An arginine stands beside a patch of leucines, valines and an isoleucine on the target, a DUF2017 family protein from Mycetocola. The starting design, an 82-residue minibinder, lays its third helix across this patch, with its first helix alongside. All structures and binding outcomes here are computed, and none comes from an assay.

Target: MSVSIGAVHLDQNGFTLLLEEHERAILSDLAVQLIEVLEDPTDPVSERLYPDAYPEDAEASAEFRRLTRGDLDDARIHGARLLADTIPADPAPALSRADAETVMRALGDLRQVLAERLSITTQTPEADPEEPLTGLYDWLGYIQESLVLALVRGDEESGRLAKS

Starting design: MDDDKKERREIRLEIMKEFAKNLYPLIIKFVKKSGNSEKHEEILEEAEKIIDDLDSLDEDDLIDSFVKLVKIFIKFIFKRSR

Each mutant is built on the running best, initially the starting design. Substitutions are always in the binder.

## Mutant 1: V67→L

The V67→L mutant should bind less avidly than the running best, according to the prediction. V67, in helix 3, rests against target H22 and A25. The mutant has no reliable modelled placement, so its contacts are unknown, but the longer leucine may crowd this spot.

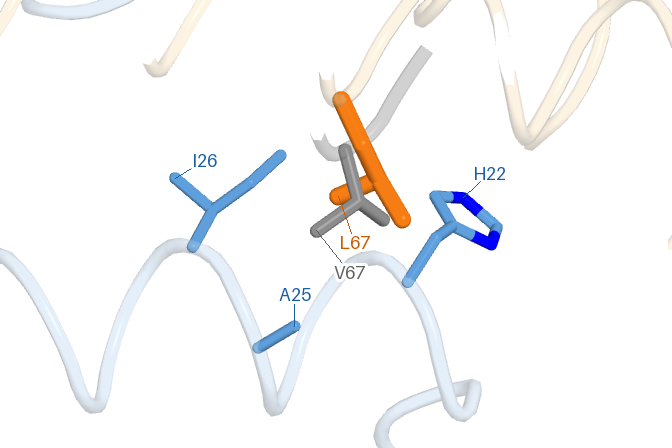
V67→L near target H22, A25 and I26, with the old side chain gray, the new one orange and target residues blue. Each close-up shows one of several predicted models, with close polar atoms joined by dashes; the discussion ignores those that don't recur across predictions.

## Mutant 2: M16→L and I77→E

Predicted binding after M16→L and I77→E is much weaker. M16, in helix 1, contacts target H22. I77, in helix 3, lies against target R117 and L133 and hydrogen-bonds to R117 through its backbone. No dependable complex emerges. Glutamate could in principle pair with the arginine but would suit the leucine poorly; the two substitutions' effects cannot be separated.

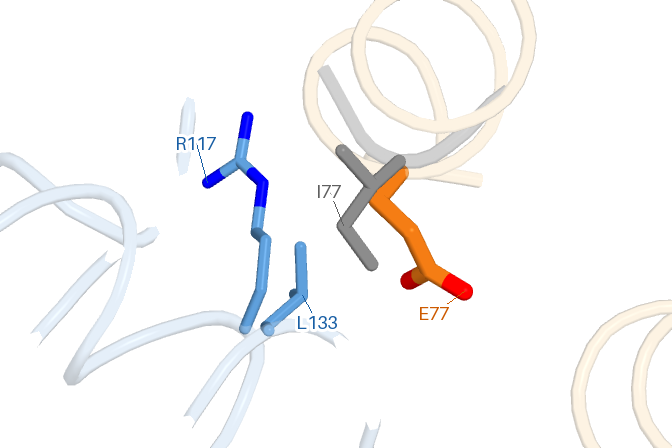
I77→E with target R117 and L133.

## Mutant 3: K71→N

In the K71→N variant, the modelled bond with the target is weaker than in the running best. K71, in helix 3, lies against target D29. The new arrangement is uncertain, though a short, neutral asparagine plausibly lacks both the reach and the charge to complement that aspartate.

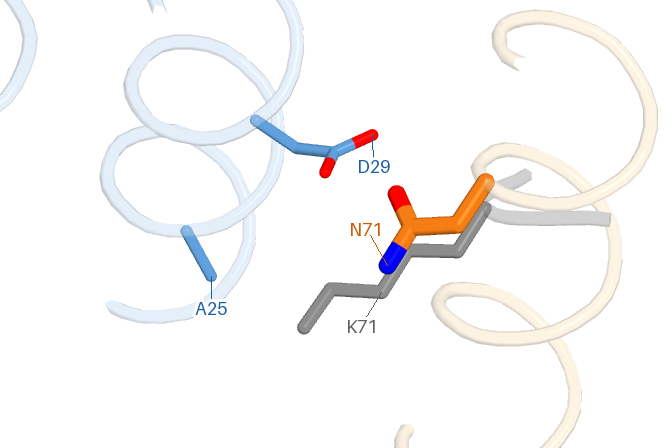
K71→N with target A25 and D29.

## Mutant 4: I77→D

I77→D, compared with the running best, is predicted to reduce affinity sharply, and leaves no trustworthy docked structure. A single acidic substitution here is thus enough for a large loss. Nonpolar contact with target L133 and R117 seems to matter more than a charge opposite to the arginine's.

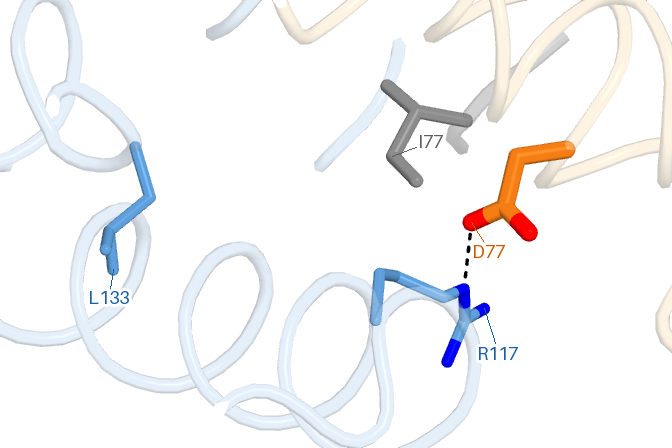
I77→D with target R117 and L133.

## Mutant 5: V67→S

The V67→S mutant is expected to bind less avidly than the running best. Its position on the target is unresolved, but serine offers little nonpolar surface to target H22 and A25. Since leucine also fares worse, valine's compact, branched shape may be what fits.

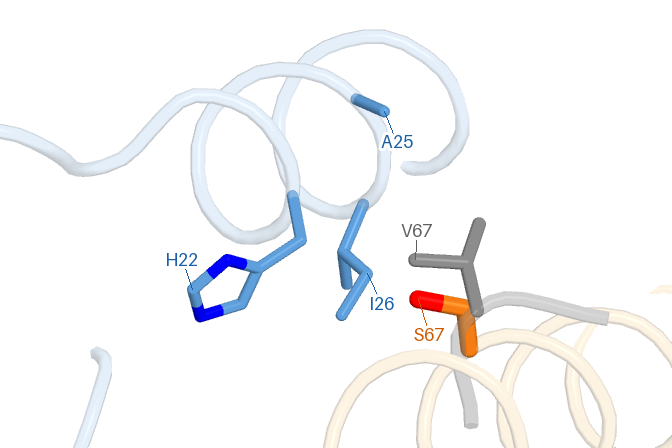
V67→S with target H22, A25 and I26.

## Mutant 6: V67→S and V70→M

Computed binding after V67→S and V70→M is weaker. V70 sits one helical turn beyond V67, against target I26. Again the complex cannot be modelled with confidence. Serine alone already loses ground, so the result shows only that methionine fails to rescue it.

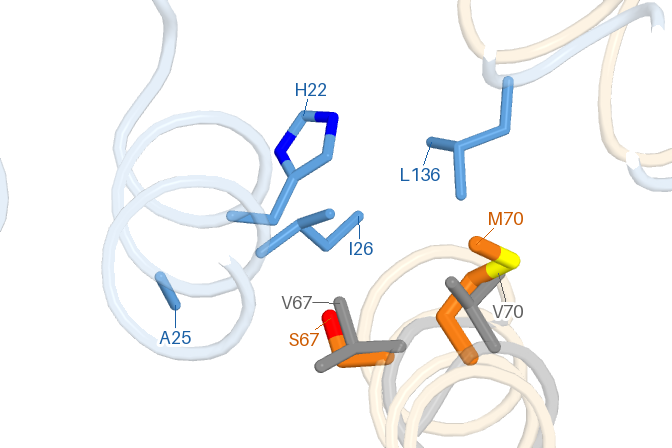
V70→M and V67→S with target H22, A25, I26 and L136.

## Mutant 7: I74→V

In the I74→V variant, the predicted bond with the target is weaker than in the running best. I74, in helix 3, meets target L30 and Q33. The mutant's contacts are undetermined, but valine is only a carbon smaller, which suggests that this position needs isoleucine's full reach.

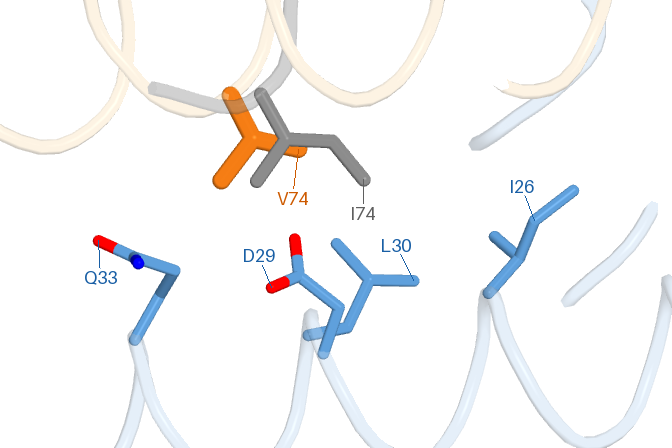
I74→V with target I26, D29, L30 and Q33.

## Mutant 8: R80→P

R80→P is predicted to enhance affinity, and the mutant becomes the running best. R80, in the tail after helix 3, forms a salt bridge with target E116 but also presses against the like-charged R117. Proline gives up the bridge and only grazes R117.

Binder F78 gains contact with target V37, and K79 with E36, while F66 loses its side-chain contact with I26, and I77 with R117. Relief of charge repulsion, perhaps with a stiffer tail, may outweigh these losses.

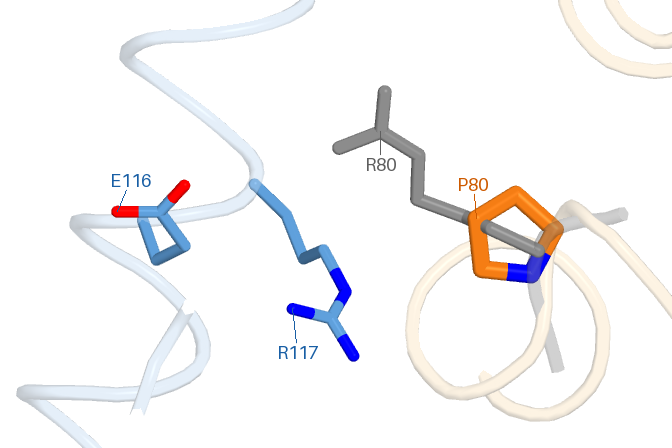
R80→P with target E116 and R117.

## Mutant 9: L26→Y and F78→Y

The mutant carrying L26→Y and F78→Y is expected to bind less avidly than the running best. In helix 1, Y26 keeps leucine's contact with target P132 and adds E131. At the end of helix 3, F78 fills a pocket formed by target L30, Q33, L34, V37, L110, V113 and L114, while its backbone hydrogen-bonds to R117.

Y78 keeps all of this and adds a hydrogen bond to the target's L110 backbone, so lost contacts do not explain the result. Burying a hydroxyl may cost more than the bond repays, although Y26 could also be responsible.

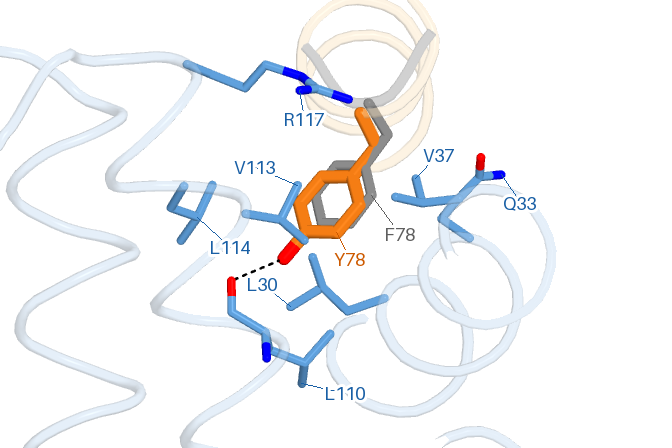
F78→Y with target L30, Q33, V37, L110, V113, L114 and R117.

## Mutant 10: K71→R and I77→G

Predicted binding after K71→R and I77→G is much weaker, with no credible placement on the target. Arginine preserves the positive charge near target D29, whereas glycine removes the side chain beside R117 and tends to destabilize helices. Glycine is the likelier cause, but neither substitution is tested alone.

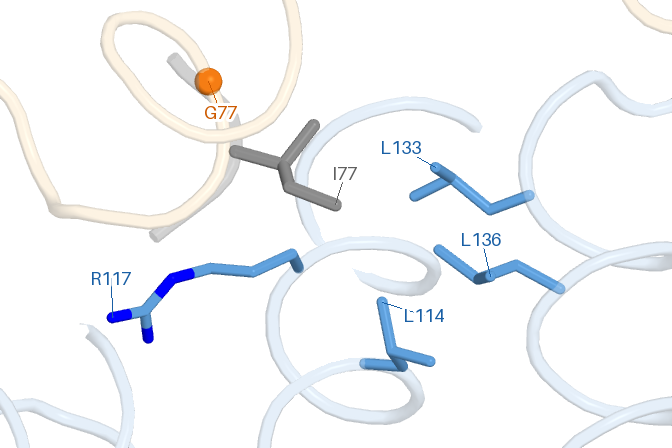
I77→G with target L114, R117, L133 and L136.

## Mutant 11: N22→K and D60→E

In the variant with N22→K and D60→E, the modelled bond with the target is stronger, and both are carried forward. N22, in helix 1, only brushes target P132. Lysine lies against P132 and E130 and forms a salt bridge with the latter. Position 60, in helix 3, makes no lasting target contact either way, so the bridge to this acidic loop is the more plausible, though unproven, explanation.

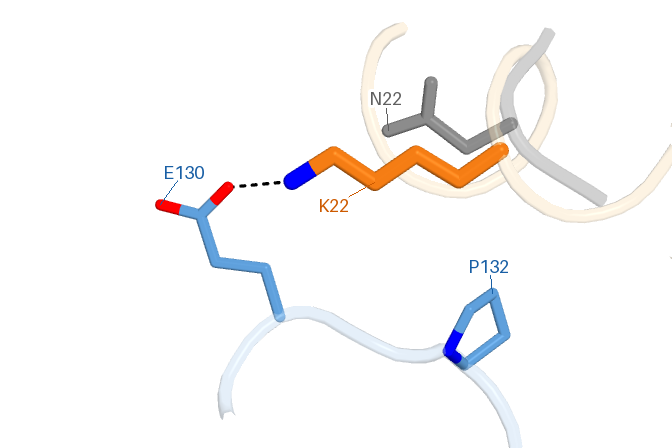
N22→K with target E130 and P132.

## Mutant 12: D55→N

D55→N is predicted to leave affinity about the same, and is not kept. Neither side chain engages the target from this position in helix 2. Elsewhere, binder K33 loses a hydrogen bond to the target's I120 backbone, at little apparent cost.

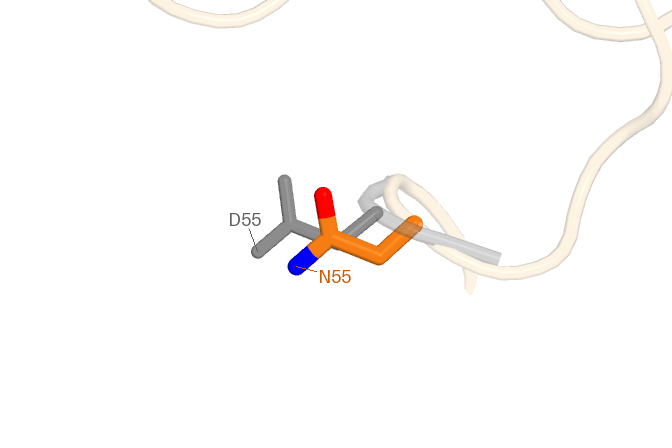
D55→N, with no target residue close enough to be drawn.

## Mutant 13: L23→Q and F78→V

The mutant with L23→Q and F78→V is expected to bind far less avidly than the running best. No reliable complex is obtained. Glutamine replaces a nonpolar helix 1 contact with target P132, and valine is probably too small for the pocket around target L30, V113 and L114. Either could contribute.

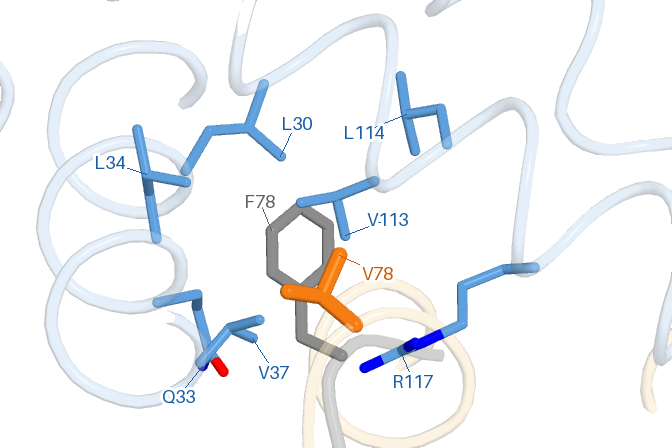
F78→V with target L30, Q33, L34, V37, V113, L114 and R117.

## Mutant 14: K33→N and F66→Y

Computed binding after K33→N and F66→Y is about the same, and the running best stands. Asparagine drops the hydrogen bonds from K33, in helix 1, to the backbone of target I120 and T121. In helix 3, F66 contacts target I26 in the current model, whereas tyrosine only skims H22 and I26. Binder K22 gains a salt bridge with target E131, which may offset these losses.

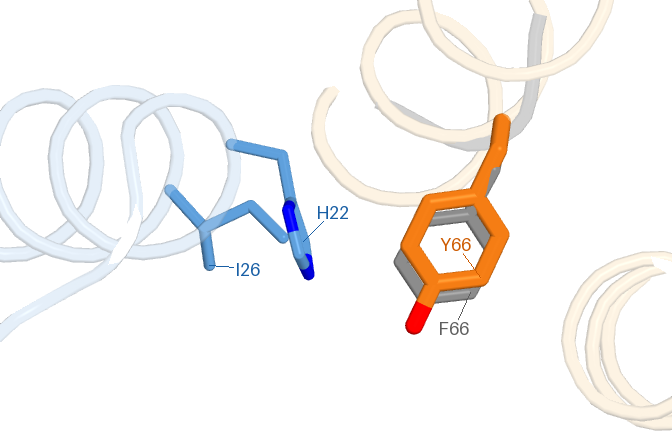
F66→Y with target H22 and I26.

## Mutant 15: L23→I and K79→H

In the variant with L23→I and K79→H, the predicted bond with the target is stronger, making it the running best. I23 preserves the nonpolar contact with target P132. In the tail, H79 trades lysine's salt bridge with target E36 for hydrogen bonds to Q33 and E36.

Binder R82 now bridges to E36, and K22 to E131, while contacts with target I120 and T121, and that of K22 with P132, lapse. The richer polar network around E36 may explain the gain, though the isoleucine could share in it.

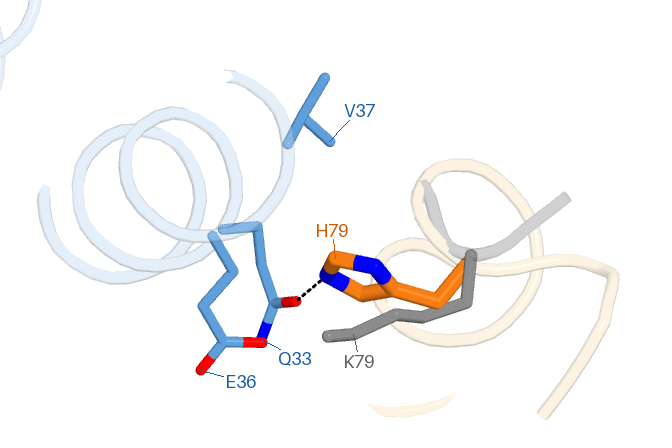
K79→H with target Q33, E36 and V37.

## Mutant 16: F78→H and R82→K

F78→H with R82→K is predicted to reduce affinity greatly, and the binding geometry becomes uncertain. Lysine retains the charge with which the terminal R82 pairs with target E36. Histidine puts a smaller, polar ring where phenylalanine fills the hydrophobic pocket, making it the more likely culprit.

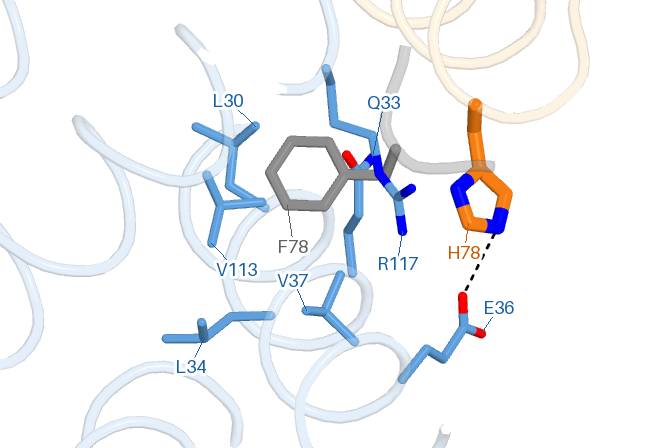
F78→H with target L30, Q33, L34, E36, V37, V113 and R117.

## Mutant 17: K29→I and F66→L

The mutant with K29→I and F66→L is expected to bind less avidly than the running best. K29, in helix 1, just reaches target E126 and A127, and isoleucine settles against A127. Leucine loses the light contact of F66 with target H22 and I26.

Binder F19, F30 and K33 gain contacts with target L136, P129 and E126, respectively, so the interface does not clearly account for the decline. Losing a positive charge near an acidic loop, or aromatic bulk at position 66, may matter.

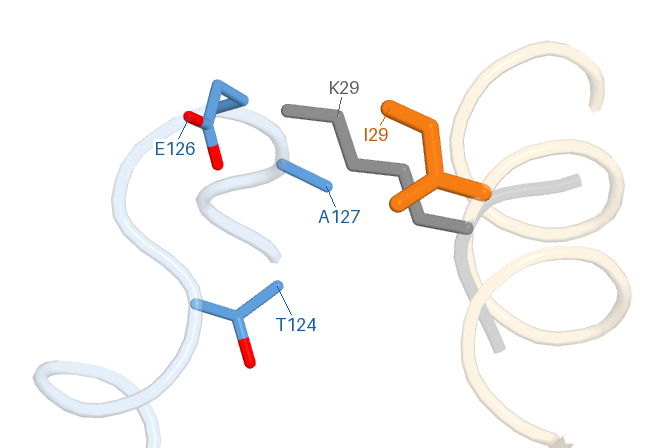
K29→I with target T124, E126 and A127.

## Mutant 18: I77→Y and H79→Y

Predicted binding after I77→Y and H79→Y is much weaker. Y77 adds contacts with target L114 and the L118 backbone but loses the backbone hydrogen bond to R117. Y79 exchanges the hydrogen bonds to target Q33 and E36 for ones to the backbone of E36 and V37. Binder F73 loses touch with target P132, F78 with L34, and K22 loosens against E131. The two bulky rings may prevent helix 3 from seating fully.

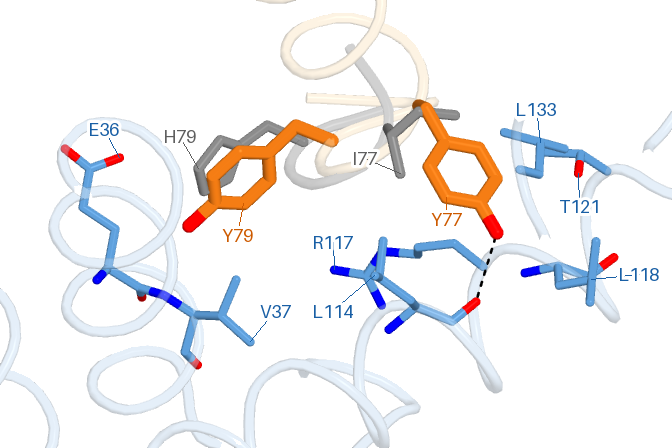
I77→Y and H79→Y with target E36, V37, L114, R117, L118, T121 and L133.

## The final design

Mutant 15 is the overall best, carrying N22→K, L23→I, D60→E, K79→H and R80→P. It is predicted to bind far better than the starting design, and its interface is modelled with confidence.

Final design: MDDDKKERREIRLEIMKEFAKKIYPLIIKFVKKSGNSEKHEEILEEAEKIIDDLDSLDEEDLIDSFVKLVKIFIKFIFHPSR

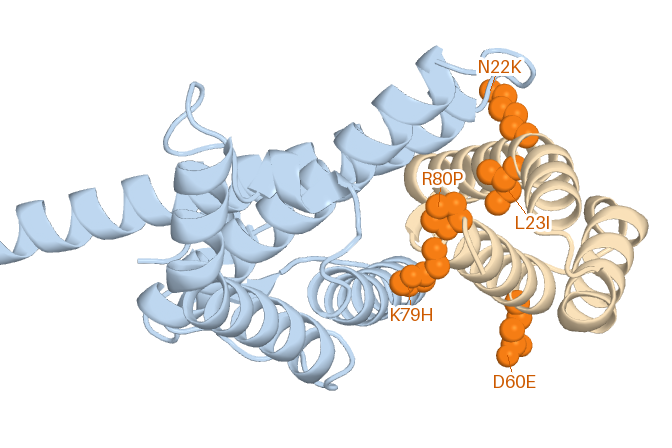
The whole final complex, with the target pale blue, the binder pale orange and side chains that differ from the start as orange spheres.

## What the target wants

The predictions favor a closely fitted nonpolar face on binder helix 3: valine at 67 against target H22, isoleucine at 74 against L30, isoleucine at 77 against R117 and L133, and phenylalanine at 78 in the hydrophobic pocket. V70 and F73 complete that face, while F19, I23 and L26 of helix 1 cover target P132.

Around this core, the favored designs meet target acids with complementary binder residues: R12 at E20, K22 at E130 or E131, K71 at D29, and H79 and R82 at E36. At position 80, proline is preferred to an arginine beside target R117.

The predictions argue against resizing positions 67 and 74, replacing K71 with asparagine, or placing an acid at 77. Every mutant that replaces I77 or F78 fares worse, although most also carry a second substitution, and extra contacts alone do not ensure better predicted binding.